Engineer: The target is a UspA domain-containing protein from Burkholderiaceae: MTVVVLAADGSPSSEAAAARLVTRPLFAPPLVVHVVHVSPALGAAGRQVMPGAELALENKASAARAFDGVGAALGPLATEMHRHWVTGDPAHEIMRLAAELDADAIVVGSKRRGALANAILGSVATTILGKSQVPVVVVNRDEATTGT

The starting binder is a nanobody, numbered sequentially along its chain: QVQLVESGGGLVQAGGSLRLSCAVSGRTSSTKVMGWFRQAPGKEREFVAGILVKFNSTYVADSAKGRFTISRDNAKNSVYLQMDSLKPEDTALYYCAARDRPERIIMSLESNYAYWGQGTQVTVSS

A model of the two together, with the target as the first chain:
């Protein structure tokens, strides 16, 4: 049994990371995927005029879209997909969840595009790589999505 | 010393809704994973939905996806199964199950659960 934590931010990069797990199976079945969506700390909402219940619904809808995108990309090859919605610092919450679930690996997507060969490990991926106590798989979108 | 008591079963018309509850008593700190299973007459028991209680993270079987929702009330030691758009094939004895450790679980495997309730009957008439 393999247990992985997969970061899902609703971006094409996170969906490509999910797709890469199934197009090139790196992990032995059965595969349990804990998909984590981290809502940002909402400092910008300090003056927000939107009612608190309406804001909570919007954040829930964003999380649901992120989970649905990853779920579609994983398809039937994941034995189970467990959905985790949390608020806080993404790198910290992802690493905390991985430790508490005794995960074998953390999987994150990266926005590596265009001619900038070393450009874009996002701040979340960079922090996880520097601090994680479990193996980290970084999936670059150009490599994962082209699958050719 | 964990006891699970299901409630909320009954007779309902097709298309209707029911909400099942699983009340946990005893060593409630030992119930980190909760699951719902069901057994129709003459069939093997099958997984319906599960939740990692601390993380409020869920998994729902394909047969129930879009119709059933598992949730927890943090103020109560209870887990709920909201069942909407019920069909006659949902007729079964519904069991609540629990496990004390959340790591490295396959929620759909009944062998992963240590504690079981007695079940509550759900009957969906056509």
């Amino acid at each position: 049994m393999t247990v992985v934590v997969l970061a899902a931010d609703g971006s094409p990069s996170s969906e490509a990371a999910a797709a890469r797990l199934v197009t090139r199976p790196l992990f032995a079945p059965p595969l349990v995927v804990h998909v984590v969506h981290v809502s940002p700390a909402l400092g910008a909402a300090g003056r927000q005029v939107m009612p608190g219940a309406e804001l909570a619904l919007e954040n829930k809808a964003s999380a649901a879209r992120a989970f649905d995108g990853v779920g579609a990309a994983l398809g039937p090859l994941a034995t189970e997909m467990h959905r985790h919605w949390v608020t806080g610092d993404p790198a910290h919450e992802i690493m905390r969840l991985a430790a508490e679930l005794d995960a074998d690996a953390i999987v994150v997507g990266s926005k590596r595009r265009g001619a900038l060969a070393n450009a874009i490990l996002g701040s979340v991926a960079t922090t996880i790589l520097g601090k994680s106590q479990v193996p980290v798989v970084v999936v670059n979108r150009d490599e994962a999505t082209t699958g050719t | 010393q964990v006891q699970l008591v299901e409630s909320g079963g009954g007779l309902v018309q097709a298309g209707g809704s029911l909400r099942l509850s699983c009340a946990v008593s005893g060593r409630t700190s030992s119930t980190k994973v909760m699951g719902w299973f069901r057994q129709a007459p003459g069939k093997e028991r099958e997984f319906v939905a599960g939740i990692l209680v601390k993380f409020n993270s869920t998994y729902v079987a394909d047969s129930a996806k879009g119709r059933f929702t598992i949730s927890r009330d943090n103020a109560k030691n209870s887990v709920y199964l909201q069942m909407d758009s019920l069909k006659p094939e949902d007729t079964a004895l519904y069991y609540c199950a629990a496990r004390d450790r959340p790591e490295r679980i396959i929620m759909s495997l009944e062998s992963n659960y240590a504690y079981w309730g007695q079940g509550t009957q759900v009957t969906v008439s056509s």

Analyst: Every structure and binding outcome here comes from computation rather than experiment.

Engineer: Is R104L, in the binder's CDR3, likely to harm binding?

Analyst: Yes, the predicted harm is large. Binder Arg104 forms a salt bridge with target Asp104, hydrogen-bonds to the backbones of target Met1 and Asp102, and touches target Val3. With leucine, the binder has no reliable placement. Leucine offers neither a charge nor side-chain hydrogen bonds, which probably explains the loss. The starting design remains the running best.

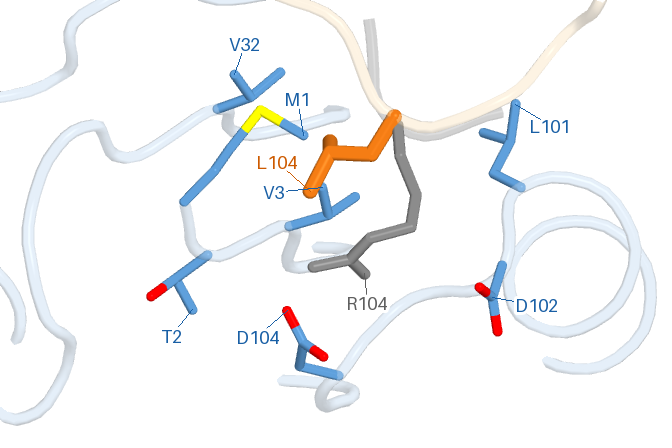
R104L laid onto the earlier pose, with the old side chain gray, the new one orange, and target residues including Met1, Asp102 and Asp104 blue. Throughout, dashed lines are the polar contacts of just the one model drawn; the text counts only contacts that most of the models share.

Engineer: Would M107P, also in CDR3, be a gain or a loss?

Analyst: A large predicted loss, so methionine stays. Binder Met107 rests against target His82, and its backbone hydrogen-bonds to target Glu80. The variant finds no convincing binding mode. Proline lacks an amide hydrogen and restricts the backbone, so it may both remove that bond and distort the loop.

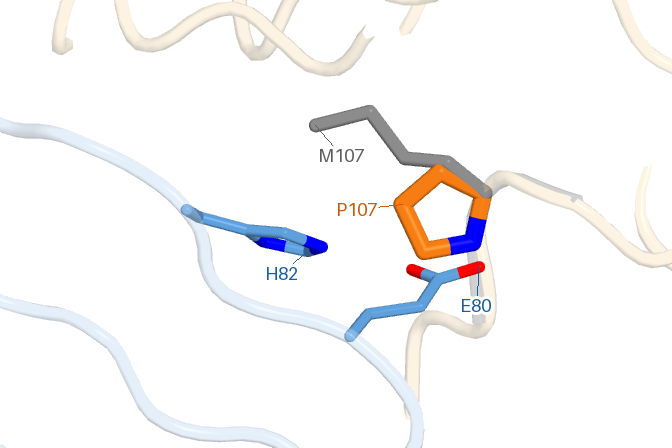
M107P overlaid on the earlier pose, beside target Glu80 and His82.

Engineer: What happens to binding with F55Y and S57Q together in CDR2?

Analyst: It likely falls sharply, and neither is kept. Binder Phe55 nestles among target His84, Leu97, Glu100 and Leu101, while binder Ser57 hydrogen-bonds to that same histidine. The variant's placement is uncertain. An added hydroxyl may suit the partly hydrophobic patch poorly, or glutamine may be too long, but this step cannot separate them.

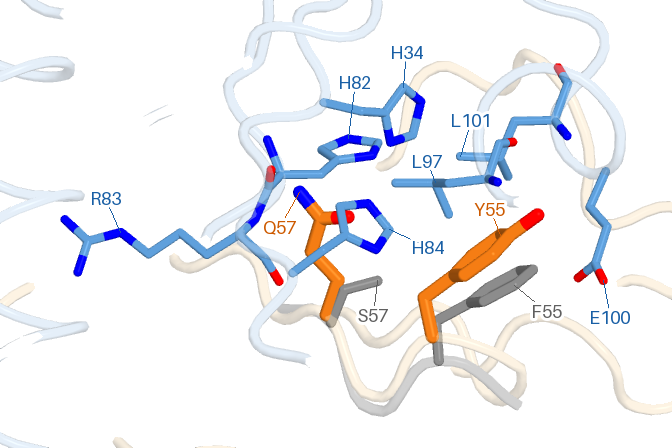
F55Y and S57Q overlaid on the earlier pose, near target His84, Leu97, Glu100 and Leu101.

Engineer: My colleague thinks the variant with P102L and A114N in CDR3 binds more poorly than the running best. Is that true?

Analyst: No, it is predicted to bind more strongly, and both substitutions carry forward. Binder Pro102 only grazes target Leu101, whereas leucine settles against it, a plausible hydrophobic gain. Binder position 114 has no lasting contact either way. Elsewhere, binder Lys54 gains packing with target Glu100, while binder Phe55 and Arg104 lose some of theirs. This step alone cannot divide the credit.

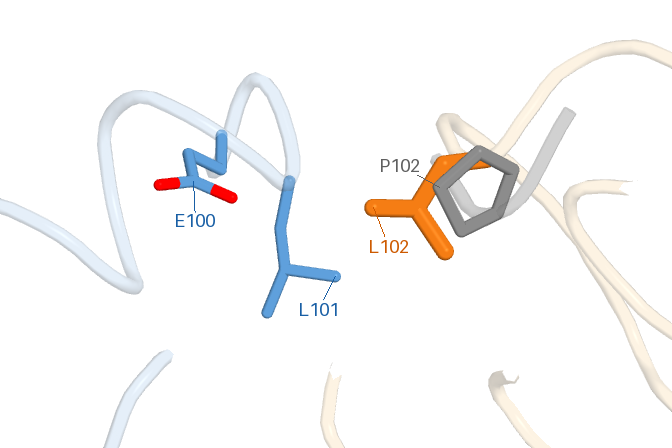
P102L beside target Glu100 and Leu101.

Engineer: Is the variant with E103L and S108N, both in CDR3, a poorer binder than the running best?

Analyst: Yes, far poorer in the predictions, so it is dropped. Binder Glu103 only brushes target Leu101 and Asp102, but binder Ser108 hydrogen-bonds to target Glu80 through both backbone and side chain. No dependable complex emerges for the variant. Disturbing the serine's bonds is one possible cause, though the leucine may contribute.

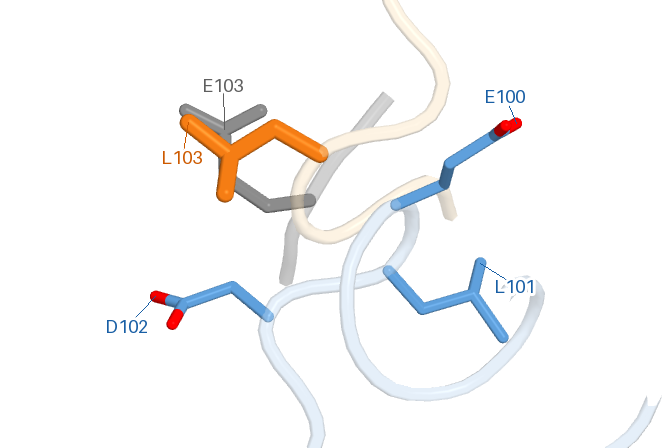
E103L beside target Glu100, Leu101 and Asp102.

Engineer: Is E103Q alone likely to be harmful?

Analyst: No, it is likely beneficial, and it joins the running best. Where glutamate hardly engages, binder Gln103 hydrogen-bonds to the backbone of target Glu100 and lies against target Leu101 and Asp102. The probable reason is that glutamine keeps the same reach, adds a hydrogen-bond donor and removes a negative charge beside an acidic surface.

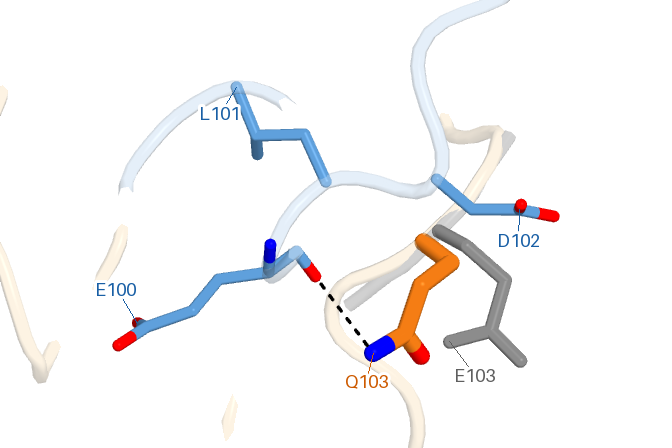
E103Q beside target Glu100, Leu101 and Asp102.

Engineer: Would T31V in CDR1, together with L102P in CDR3, be a gain or a loss?

Analyst: A predicted loss, and neither is retained. Binder position 31 makes no stable contact as either residue. Restoring proline reduces the packing with target Leu101 to a light touch. CDR2 contacts also shift: binder Thr58 gains a backbone hydrogen bond with target Arg83, binder Ser57 loses its bond there, and binder Phe55 leaves target His84.

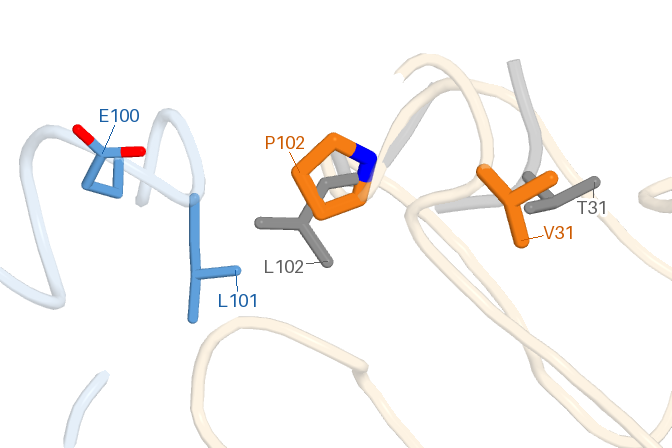
L102P and T31V, with target Glu100 and Leu101.

Engineer: What happens with L102P by itself?

Analyst: Binding likely goes down, so leucine stays. Proline again scarcely reaches target Leu101, and the backbone bond gained between binder Thr58 and target Arg83 evidently does not compensate. This isolates binder Leu102 as a contributor in its own right.

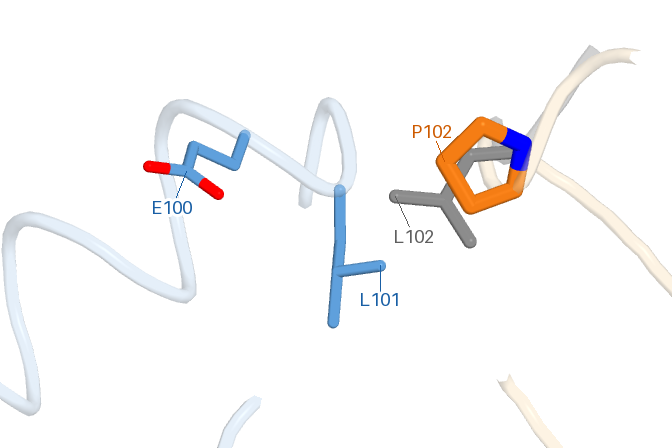
L102P beside target Glu100 and Leu101.

Engineer: My colleague expects F55R with Y59H, both in CDR2, to bind more poorly than the running best. Do you agree?

Analyst: Yes, predicted binding is much weaker, and the pair is discarded. Binder Phe55 covers the patch around target Leu97 and Leu101, and binder Tyr59 lies against target Glu80 and His82. The variant cannot be placed with confidence. Arginine may fit poorly against those leucines despite the nearby target Glu100, and histidine offers less surface than tyrosine.

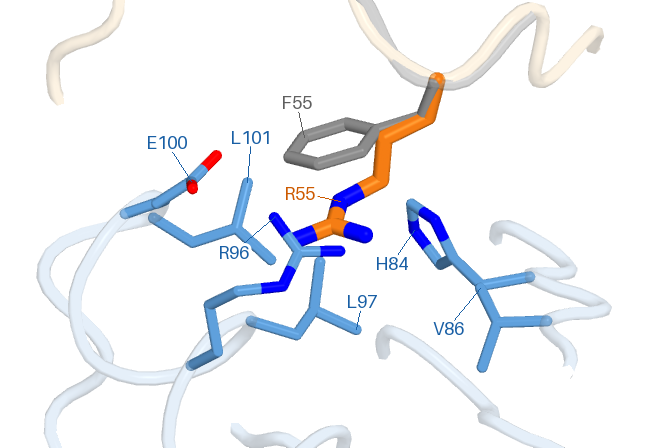
F55R overlaid on the earlier pose, near target His84, Leu97, Glu100 and Leu101.

Engineer: Do S57K in CDR2 and L102M in CDR3 make a poorer binder?

Analyst: Yes, a far poorer one by prediction, so the running best stands. There, binder Ser57 hydrogen-bonds to target His84 and the backbone of target Arg83, while binder Leu102 meets target Leu101. The variant has no trustworthy pose. Lysine may be too long to sit against the target strand, but methionine's share is unknown.

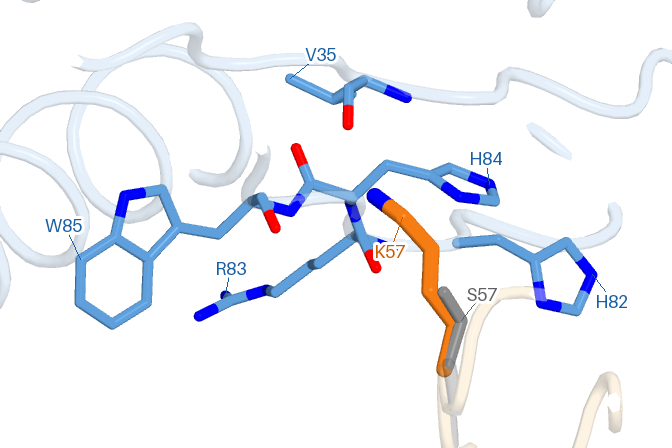
S57K overlaid on the earlier pose, near target His82, Arg83 and His84.

Engineer: Are F55S and Y59S together likely to harm binding?

Analyst: Yes, the expected harm is large, and both aromatics stay. Binder Ser55 still touches target His84 and hydrogen-bonds to the backbone of target Arg83, but gives up target Leu97, Glu100 and Leu101. Binder Ser59 holds no steady contact. The links from binder Lys54 and Gln103 to target Glu100, a salt bridge and a hydrogen bond, also disappear. Some new packing elsewhere apparently cannot replace what the rings provide.

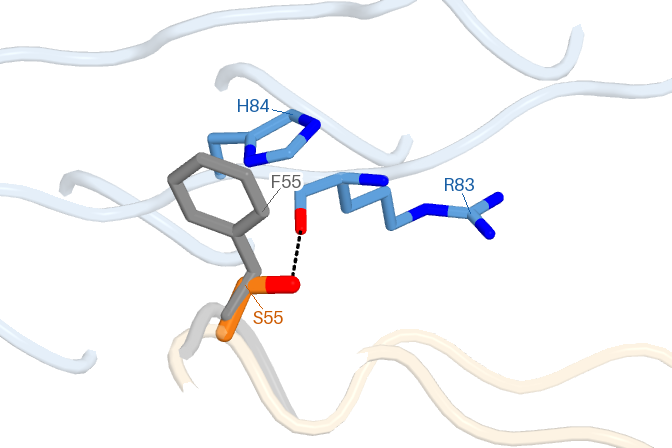
F55S near target Arg83 and His84, with the old binder laid onto the new pose.

Engineer: Would L102I in CDR3 be a gain or a loss?

Analyst: A predicted loss, so leucine remains. Isoleucine keeps the contact with target Leu101 and adds target Glu100. Binder Ser57 and Thr58 gain contacts too, while binder Phe55 loses target His84. These mixed changes do not clearly explain the result.

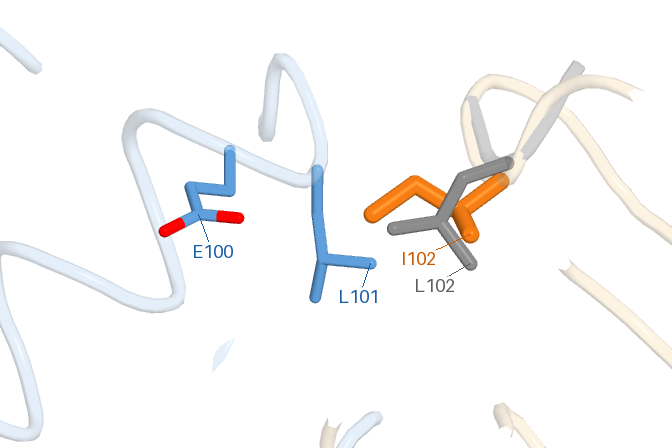
L102I beside target Glu100 and Leu101.

Engineer: What happens when F55K in CDR2 accompanies R104K in CDR3?

Analyst: Binding likely drops steeply, and neither carries forward. No reliable arrangement on the target emerges. Lysine at binder position 55 replaces a ring that covers target leucines. At binder position 104 it keeps the charge, but may not reproduce arginine's simultaneous bonds to target Asp104 and the target backbone. Either change could be responsible.

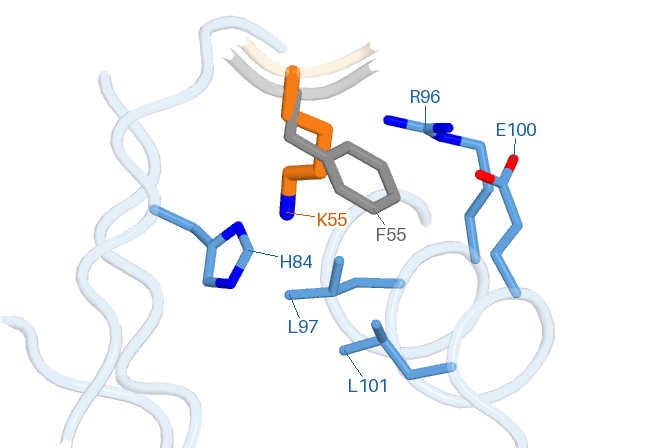
F55K overlaid on the earlier pose, near target His84, Leu97, Glu100 and Leu101.

Engineer: My colleague suspects that S57D in CDR2 with S108K in CDR3 weakens binding. What is your opinion?

Analyst: The predictions agree, so both serines stay. Binder Asp57 keeps a bond to the backbone of target Arg83, but hydrogen-bonds to target His82 instead of His84. Binder Lys108 keeps its backbone bond to target Glu80 and reaches target Thr79, but lacks serine's side-chain bond to that glutamate. The new contacts may be poorer replacements, though neither substitution is isolated.

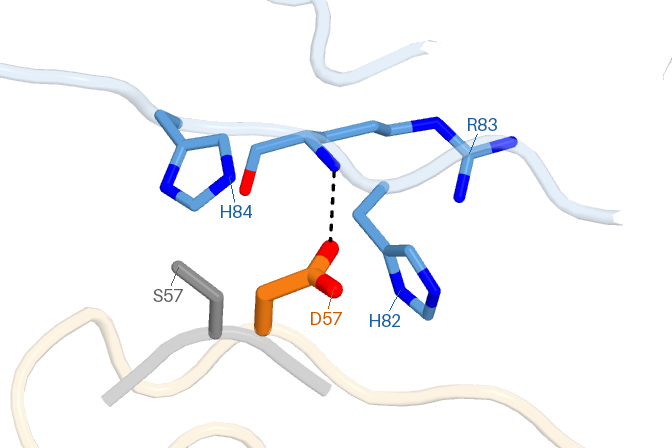
S57D beside target His82, Arg83 and His84.

Engineer: Is the CDR3 variant Q103R a poorer binder than the running best?

Analyst: Yes, it is predicted to be poorer, and glutamine stays. Arginine still touches target Asp102, but loses the packing with target Leu101 and the bond to the backbone of target Glu100. Neighboring binder Arg104 also loses its bond to the backbone of target Asp102. Hydrogen-bond geometry seems to matter more here than opposite charge.

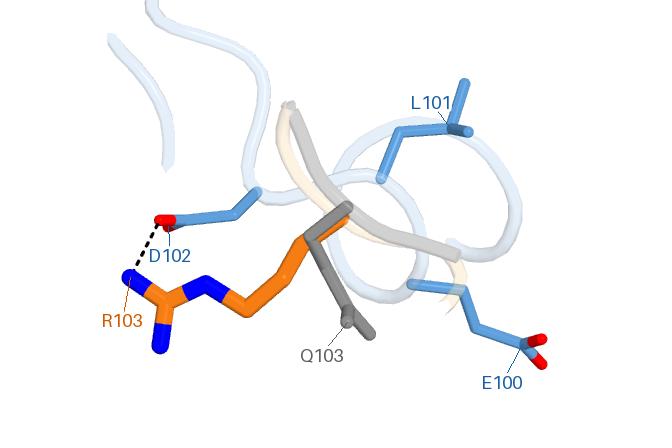
Q103R beside target Glu100, Leu101 and Asp102.

Engineer: Is L52F, in CDR2, likely to be harmful?

Analyst: No, it is likely beneficial, and this becomes the running best. Binder Leu52 only skims target His34 and His84, whereas phenylalanine presses against both and against target His82. The larger, flat ring probably fills the space over this histidine cluster better. Binder Ser57 also gains packing with target His84, and binder Arg104 with target Val3.

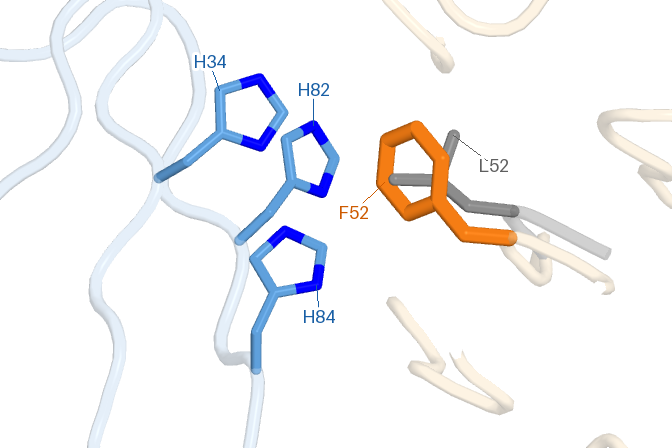
L52F beside target His34, His82 and His84.

Engineer: Would F52M in CDR2 with I106N in CDR3 be a gain or a loss?

Analyst: A large predicted loss, so neither is adopted. Of the target histidines, binder Met52 retains only His84. Binder Ile106 contacts target Met1, Pro30, Thr79 and Glu80, whereas asparagine keeps only the glutamate and adds target Val32. Binder Phe55 also loses packing, and binder Gln103 its hydrogen bond. Reduced nonpolar contact in both loops plausibly outweighs a new backbone bond between binder Arg104 and target Leu101.

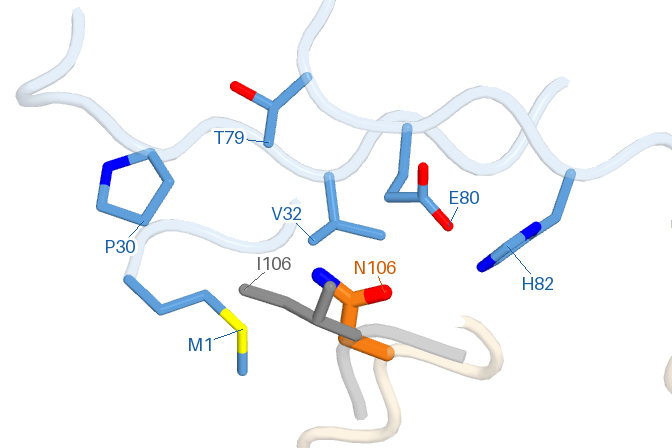
I106N near target Met1, Pro30, Val32, Thr79 and Glu80.

Engineer: Which design is best overall?

Analyst: The one carrying L52F, P102L, E103Q and A114N. It is predicted to bind far better than the start, with a confidently modelled interface: QVQLVESGGGLVQAGGSLRLSCAVSGRTSSTKVMGWFRQAPGKEREFVAGIFVKFNSTYVADSAKGRFTISRDNAKNSVYLQMDSLKPEDTALYYCAARDRLQRIIMSLESNYNYWGQGTQVTVSS

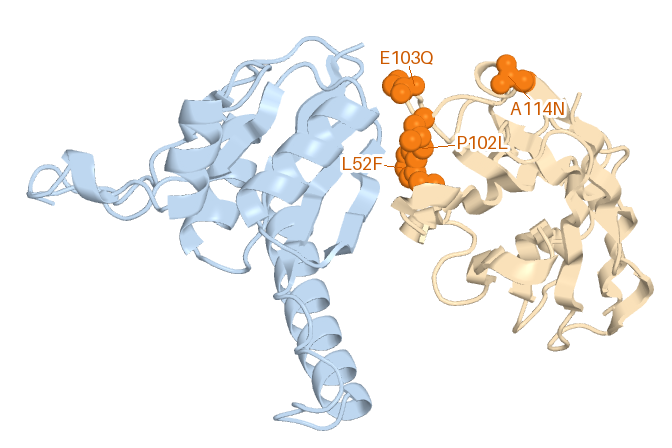
The final complex, with the target pale blue, the binder pale orange, and side chains that differ from the start as orange spheres.

Engineer: What does this target want from a binder?

Analyst: In CDR2, the predictions favor aromatic rings: binder Phe52 over target His34, His82 and His84, binder Phe55 against target Leu97 and Leu101, and binder Tyr59 against target Glu80 and His82. A small hydrogen-bonding serine suits binder position 57. Binder Lys54 forms a salt bridge with target Glu100, although it lies near the like-charged target Arg96 and is never varied.

In CDR3, they favor leucine at binder position 102 against target Leu101, neutral glutamine at binder position 103 to bond with the target backbone, and arginine at binder position 104 to engage target Asp104. Binder Ile106 supplies nonpolar contact, while binder Met107 and Ser108 hold target Glu80 through hydrogen bonds. Binder Asn114 has no demonstrated role.

On the binder, the predictions disfavor leucine at 104, proline at 107, proline or isoleucine at 102, and glutamate or arginine at 103. They also disfavor replacing the aromatics, enlarging the serines at 57 and 108, or making 106 polar, though that evidence comes mostly from paired substitutions. Overall, they favor preserving established contacts and improving the fit of side chains that only just reach the target.